Designing a minibinder against an ATP synthase alpha subunit C-terminal domain

Let us begin with the surface that the binder covered. It was built mostly from helices, with a few loop residues at its margins, and it mixed hydrophobic side chains, such as leucine, valine and phenylalanine, with charged and polar ones. It belonged to our target, a bacterial ATP synthase alpha subunit C-terminal domain-containing protein.

The target sequence: MKKVAGKLRLTVAQFRELEAFAQFGSDLDEKTRKQIERGKRTIEILKQDQYNPMSVEDQVSIIYAVNNGFLDDVAVEKVQSWETDFHKYMHSSQKEVLNLITDKKELNDEIIKKLEKAIKTFKEIHPNDK

The starting binder, 65 residues in three helices: MEERIIELLEEIKKYTNPIFIEPLEDGAVFGLAAAESDEEREQVARRYIRFLERVLEELEERRRQ

The two are predicted to dock like this:
Amino acid sequence: MKKVAGKLRLTVAQFRELEAFAQFGSDLDEKTRKQIERGKRTIEILKQDQYNPMSVEDQVSIIYAVNNGFLDDVAVEKVQSWETDFHKYMHSSQKEVLNLITDKKELNDEIIKKLEKAIKTFKEIHPNDK
Amino acid sequence: MEERIIELLEEIKKYTNPIFIEPLEDGAVFGLAAAESDEEREQVARRYIRFLERVLEELEERRRQ
């Protein structure tokens, strides 16, 4: 809708500012730095998708995790491995959460709470040191 | 290429709650912002377009069933 178009155009303008600041070092504010770091992780996720297309619920869950900072402590070069293990975990241990994402067509607060709990649990059992 | 992404998000929105759309919108914003050149930005945009096309196709298929 018009809101989406405006958001994307604002990002292009913000990107021009980021390029200028990047040439002068790490003068970026924390929010902008987080957006760039999360974008790097999104790019890695898109590379992974070309080999093994994911279901809608898988794609929503991983994009939600990136956008909400759950992969901020995962090195970019380890994102693809992390994603593979995450989808395996979600299908083996959290299938009901995936089904709620698809079946309800509405991502209400309770589904979000369950999704975040599932992601936090995965992070507790998944070692970053591999 | 941004215009195609916007078009796809608008179509996907017809099948899902706006809360599902926000992560997809943010993914596009973050991916385009992270690109370091016009060439990489075009590649990111093309990959994201294919991604959204697959999402839309799956949602349309599920609606028919």

Every structure and outcome here was a prediction drawn from a model of the interface, and none was measured.

At the outset, the binder's first helix lay against the target's N-terminal end. Its second helix reached a broad patch that included target Lys7, Leu8, Gly39, Tyr64 and Leu107, and its third ran past target Ile43, Leu46 and Val56. A script chose the replacements, and each candidate was made from the best design so far and compared with it.

1. The first candidate, K13Q/A28V, was predicted to be damaging. Neither Lys13 in the binder's first helix nor Ala28 in its second had kept a steady contact with the target, and the variant could not be placed reliably, so the contacts offered no explanation. Valine generally suits a helix less well than alanine, but either replacement could have been responsible.

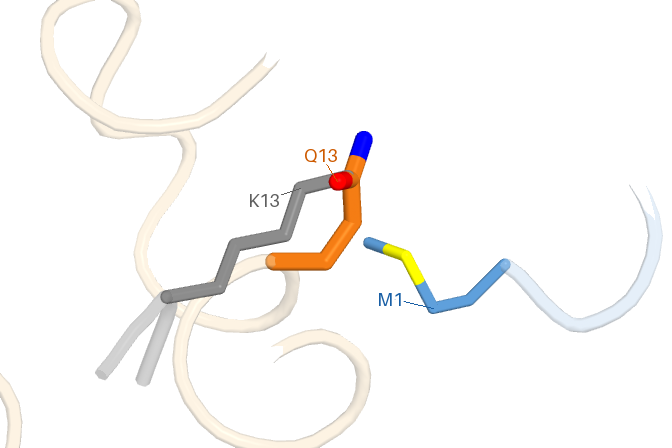
The K13Q replacement near target Met1, with the old side chain in gray, the new one in orange and the target in blue. Dashes in these pictures mark polar contacts in a single prediction; some don't hold up in repeat predictions, and the text doesn't count them.

2. With N17R, predicted affinity decreased. Binder Asn17, in the loop after the first helix, had only grazed target Glu106 and Leu107. You might have expected arginine to pair with that glutamate, but no dependable bound arrangement emerged. Target Lys104 and Lys105 were also close, so a long, positive side chain may have been unwelcome.

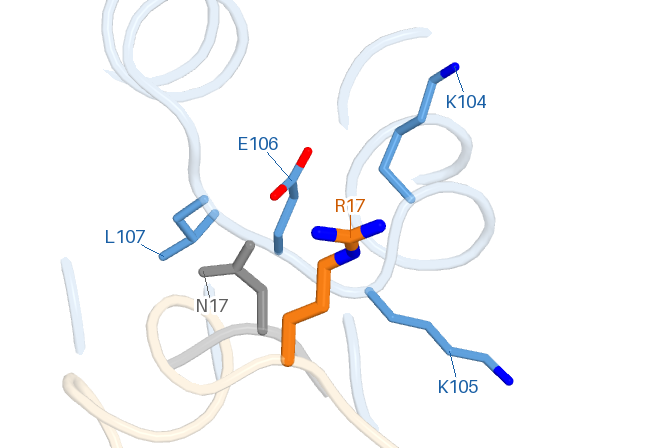
N17R beside target Lys104, Lys105, Glu106 and Leu107.

3. Next came V29F, which was predicted to be severely damaging. Val29, on the binder's second helix, had rested against target Leu8 and Thr11. With phenylalanine there, the model of the complex became uncertain. The large, rigid ring plausibly fitted this stretch of target helix less well than a compact, branched side chain.

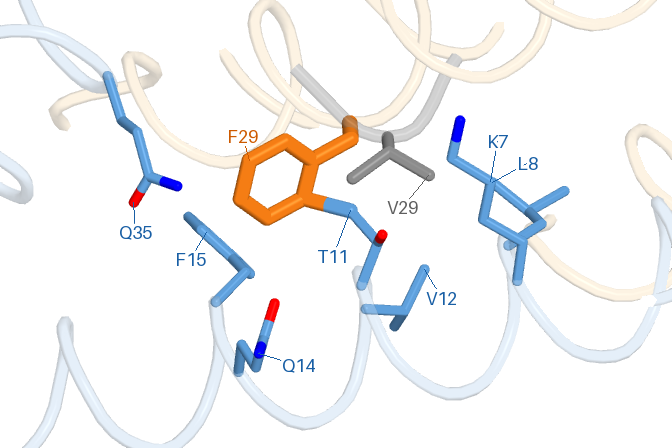
V29F among target Lys7, Leu8, Thr11, Val12 and Phe15.

4. The pair I19M/L24Y decreased predicted affinity. In the binder's second helix, Ile19 had packed against target Leu107 and Ile112, while Leu24 had just reached target Ile63. The variant's position was too doubtful for its contacts to be read. Flexible methionine may have packed less snugly, or tyrosine may have been too bulky; the two effects could not be separated.

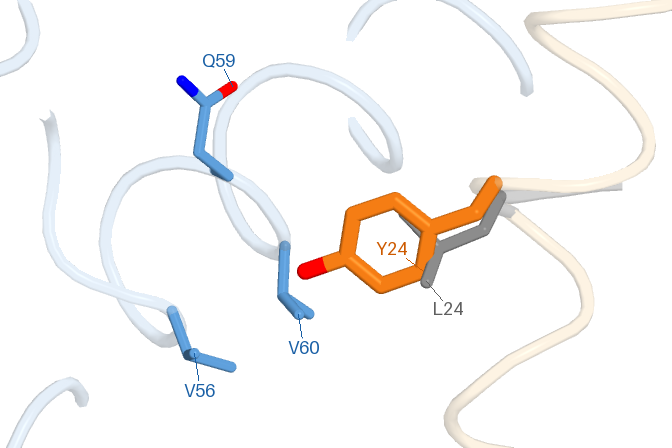
L24Y with target Val56, Gln59 and Val60.

5. For E10P, the decrease in predicted affinity was large. Binder Glu10 had leaned on target Met1 from within the first helix, and the proline variant gave no trustworthy complex. Proline lacks the backbone hydrogen that a helix needs beyond its first turn, so a distorted helix seemed a likelier cause than the loss of that contact. The starting binder remained the best design so far.

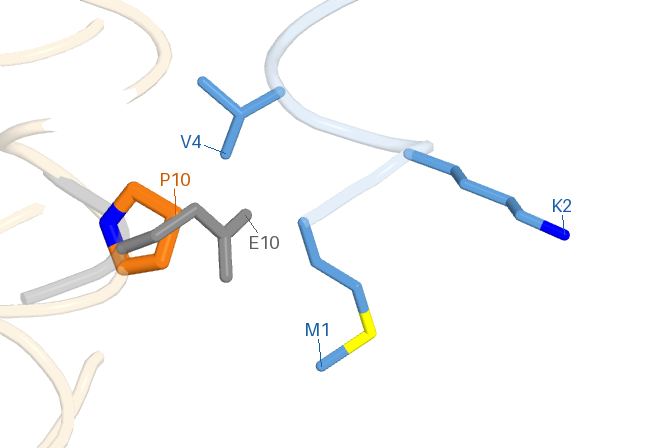
E10P, with the variant laid onto the earlier design's pose, near target Met1, Lys2 and Val4.

6. The replacement A33I was predicted to be advantageous. Ala33, on the binder's second helix, had scarcely reached target Phe15, whereas isoleucine packed against that ring and against target Thr11 and Ile36. The larger hydrophobic side chain apparently filled space that alanine had left open. Along the same helix, binder Glu22 gained a salt bridge to target Lys7, and binder Ile19 and Asp26 met target Ile111 and Asn67, respectively. A33I was carried forward.

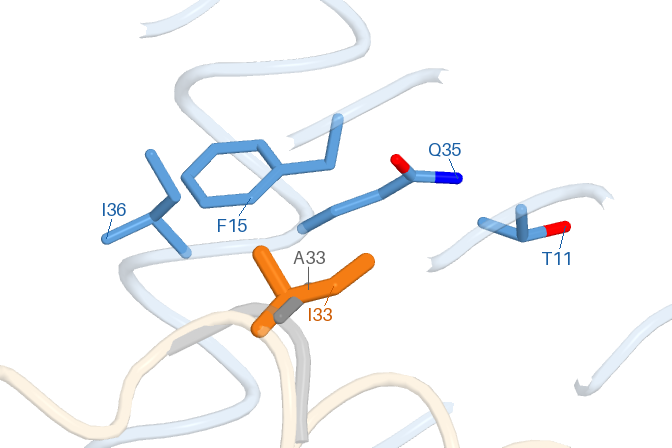
A33I among target Thr11, Phe15, Gln35 and Ile36.

7. On that new background, A34G/L59I decreased predicted affinity sharply. Binder Ala34 had sat against target Gly39 and Lys40, and glycine only brushed these and their neighbours. In the third helix, binder Leu59 had touched target Val56, but isoleucine found no steady partner. Salt bridges formed to target Arg16 and Lys40, while the one from binder Glu22 to target Lys7 disappeared. Both sites lost packing, and glycine may also have loosened the helix, so neither could be blamed alone.

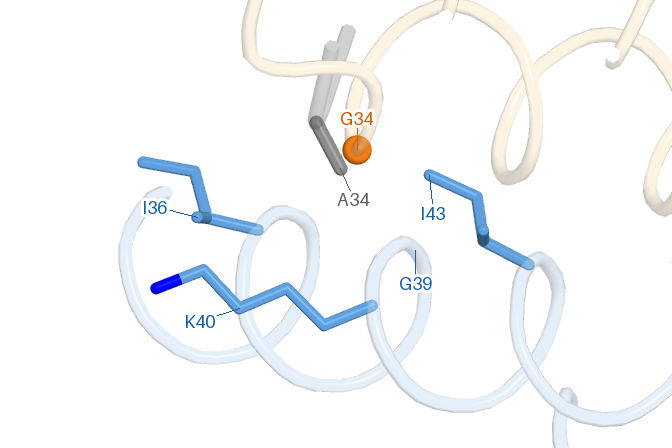
A34G facing target Ile36, Gly39, Lys40 and Ile43.

8. The candidate Y15E/A34N was predicted to be strongly damaging. Tyr15, in the binder's first helix, had made only glancing contact with target Thr102, while binder Ala34 had fitted against target Gly39 and Lys40. No convincing complex was found for the variant. A target glycine lets another helix come close, which may have left little room for polar asparagine, though losing the tyrosine could also have mattered.

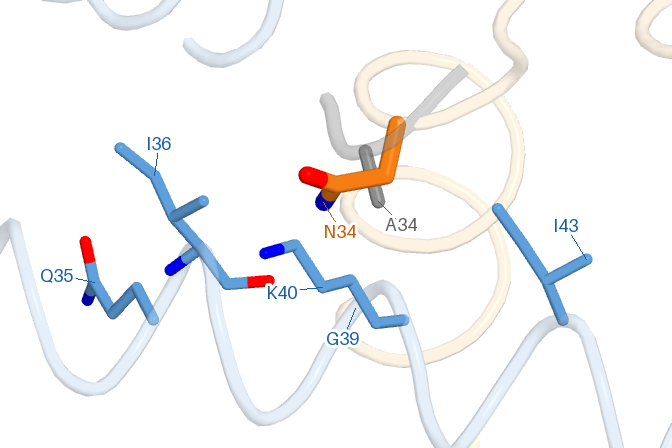
A34N with target Gln35, Ile36, Gly39, Lys40 and Ile43.

9. Predicted affinity decreased with T16D. In the binder's loop, Thr16 had formed a hydrogen bond to the backbone of target Ile101, while aspartate merely skimmed target Lys105 and Glu106. Charged aspartate cannot donate a hydrogen bond as threonine's hydroxyl does, which may explain the result. Binder Arg62 gained a hydrogen bond to the backbone of target Thr102, but binder Phe20 and Phe51 lost some packing, and binder Glu22 lost its salt bridge.

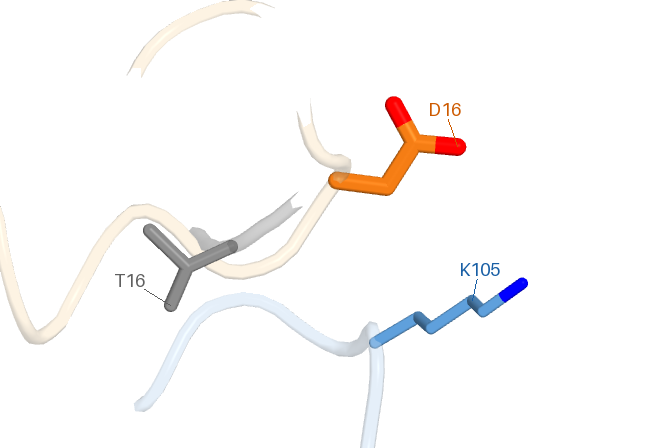
T16D near target Lys105, with the old binder laid onto the new pose.

10. Together, L9S/A34M brought a steep decrease in predicted affinity. Binder Leu9 had covered target Val4 from the first helix, and binder Ala34 had met target Gly39 and Lys40. The variant could not be seated with any certainty. Serine removed hydrophobic surface at one site and methionine may have crowded the other, so either or both could have contributed.

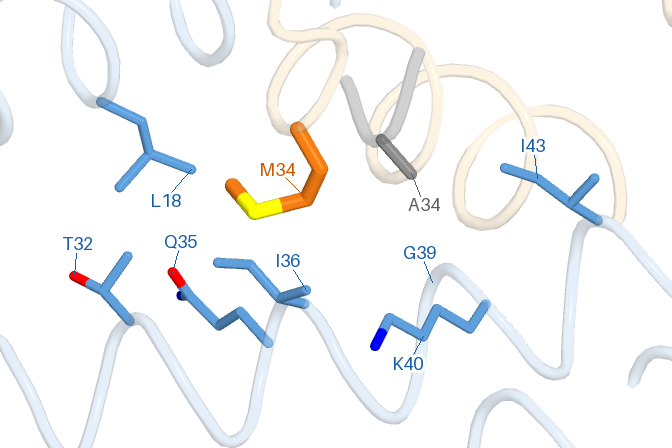
A34M among target Gln35, Ile36, Gly39, Lys40 and Ile43.

11. V29F then returned, this time alongside binder Ile33, and was predicted to be damaging, though less so than before. Here the contacts could be read. The phenylalanine kept valine's contact with target Leu8 but exchanged target Thr11 for Phe15. In the first helix, binder Glu2 left target Leu8 and binder Ile6 gained target Arg9. Reaching another aromatic ring apparently did not repay the loss of valine's fit.

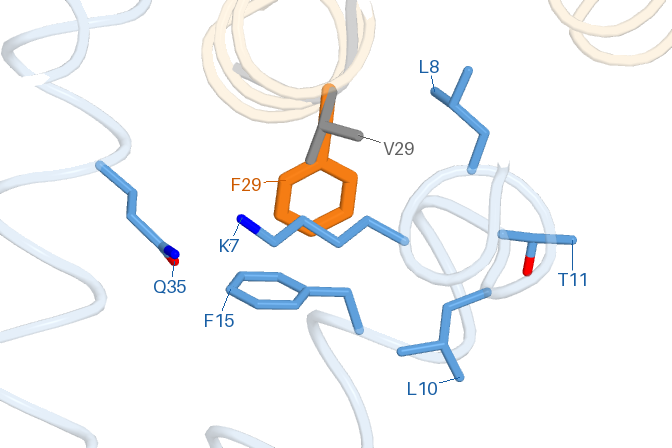
V29F beside target Lys7, Leu8, Thr11, Phe15 and Gln35.

12. With P23L, predicted affinity increased. Pro23, in the binder's second helix, had touched target Tyr64 and made a backbone hydrogen bond to target Asn67. Leucine kept both and added packing against target Ile63, Asn67 and Leu107. It probably filled this largely hydrophobic patch better, and may have steadied the helix too. Among other shifts, binder Glu2 paired with target Arg16 and binder Thr16 bonded to the backbone of target Lys105, while binder Ile19 lost some packing. P23L joined A33I in the best design so far.

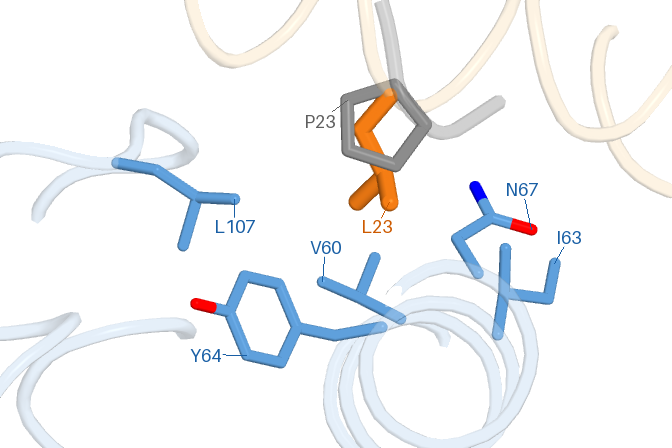
P23L among target Val60, Ile63, Tyr64, Asn67 and Leu107.

13. The combination G27A/R47Q was predicted to be damaging. At binder position 27, in the second helix, glycine and alanine alike made only faint contact around target Thr42 and Asn67. In the third helix, binder Arg47 had lain along target Leu46 and Lys47 and hydrogen-bonded to target Gln50, and the shorter glutamine kept only the leucine contact. Binder Leu23 also slipped off target Leu107. Losing arginine's reach was a plausible cause, although it was not tested alone.

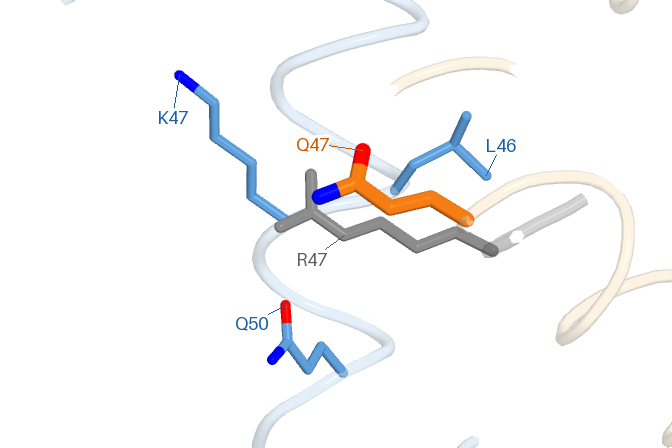
R47Q beside target Leu46, Lys47 and Gln50.

14. For I19P/V29I, predicted affinity increased. Binder Pro19 touched target Leu107, as isoleucine had, and it sat near the start of the second helix, where proline is usually easy to accommodate. Binder Ile29 kept valine's contacts with target Leu8 and Thr11 and added target Lys7, suggesting that a modest, branched extension fitted where a ring had not. Binder Ile33 also reached target Val12, although binder Ile5 left target Leu8. Neither replacement could claim the credit alone, and both were carried forward.

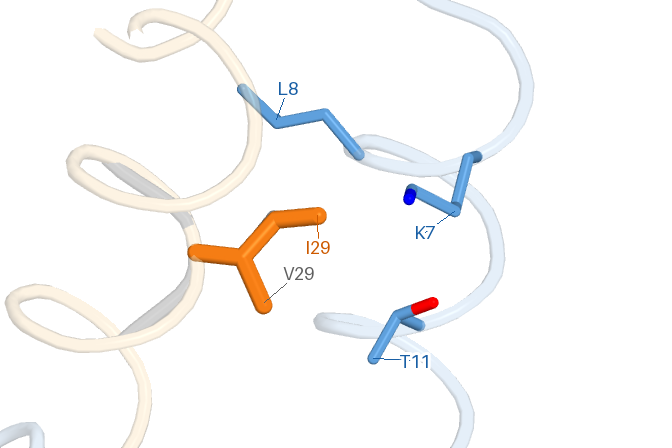
V29I with target Lys7, Leu8 and Thr11.

15. The candidate D26E/F30N was predicted to be tolerated, with essentially no change. On the second helix, binder Asp26 had formed a salt bridge with target Lys7, whereas glutamate lay against target Asn67. Binder Phe30 had spread across target Gln35, Arg38 and Asn67, whereas asparagine made a hydrogen bond to that glutamine. This polar patch may have accepted either arrangement, or a gain may have masked a loss. The pair was not kept.

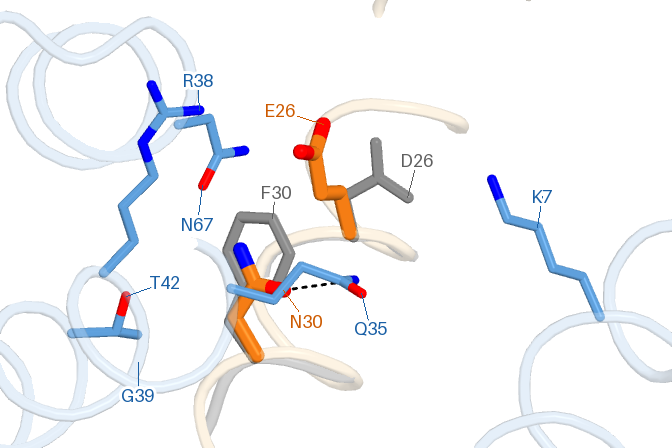
F30N and D26E near target Lys7, Gln35, Arg38 and Asn67.

16. R62A left predicted affinity about the same. Arg62, late in the binder's third helix, had hydrogen-bonded to the backbone of target Asp103 and Lys104, while alanine hardly reached target Lys105. A few packing contacts came and went elsewhere. Bonds made by a flexible side chain near the chain's end may have been worth little, since water competes for them. The best design so far stayed as it was.

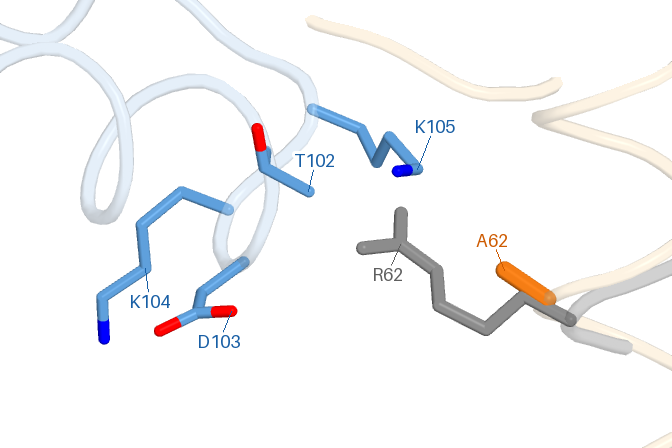
R62A beside target Thr102, Asp103, Lys104 and Lys105.

That left candidate 14 as the overall best, carrying I19P/P23L/V29I/A33I. Its predicted affinity was far higher than that of the starting binder, and its interface was modelled with confidence.

The final sequence: MEERIIELLEEIKKYTNPPFIELLEDGAIFGLIAAESDEEREQVARRYIRFLERVLEELEERRRQ

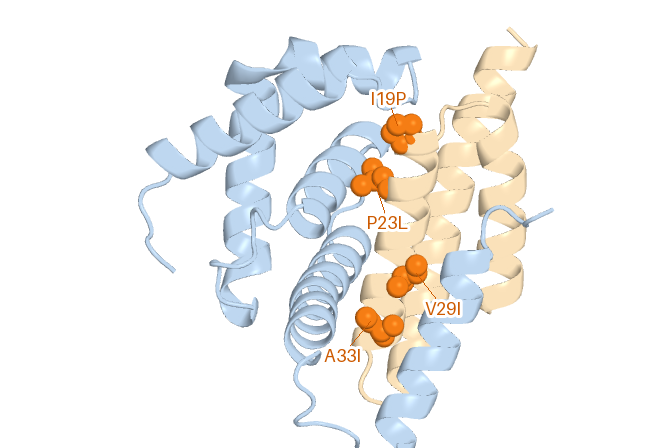
The whole final complex, with the target in pale blue, the binder in pale orange and the side chains that differ from the start as orange spheres.

So what did this target want? Above all, the predictions favored well-fitted aliphatic side chains along the binder's second helix. The clearest cases, each tested alone, were Leu23 against target Ile63, Tyr64, Asn67 and Leu107, and Ile33 beside target Phe15. At binder position 29, facing target Leu8 and Thr11, they favored a branched side chain over phenylalanine, with isoleucine succeeding in the company of Pro19. Alanine remained the safest choice at binder position 34, opposite target Gly39, although every alternative came with a second replacement.

Around that core, the predictions favored keeping binder Thr16 and Asn17, both finally hydrogen-bonded to target backbone, and probably the long side chain of binder Arg47. Binder Phe20 and Phe51 supplied further packing but were never varied. There seemed to be more freedom at binder position 62, and at 26 and 30 when changed together. The things to avoid in the binder, by these predictions, were proline within the first helix, aspartate at 16, arginine at 17, a bulky ring at 29 and, more tentatively, either shrinking or enlarging Ala34.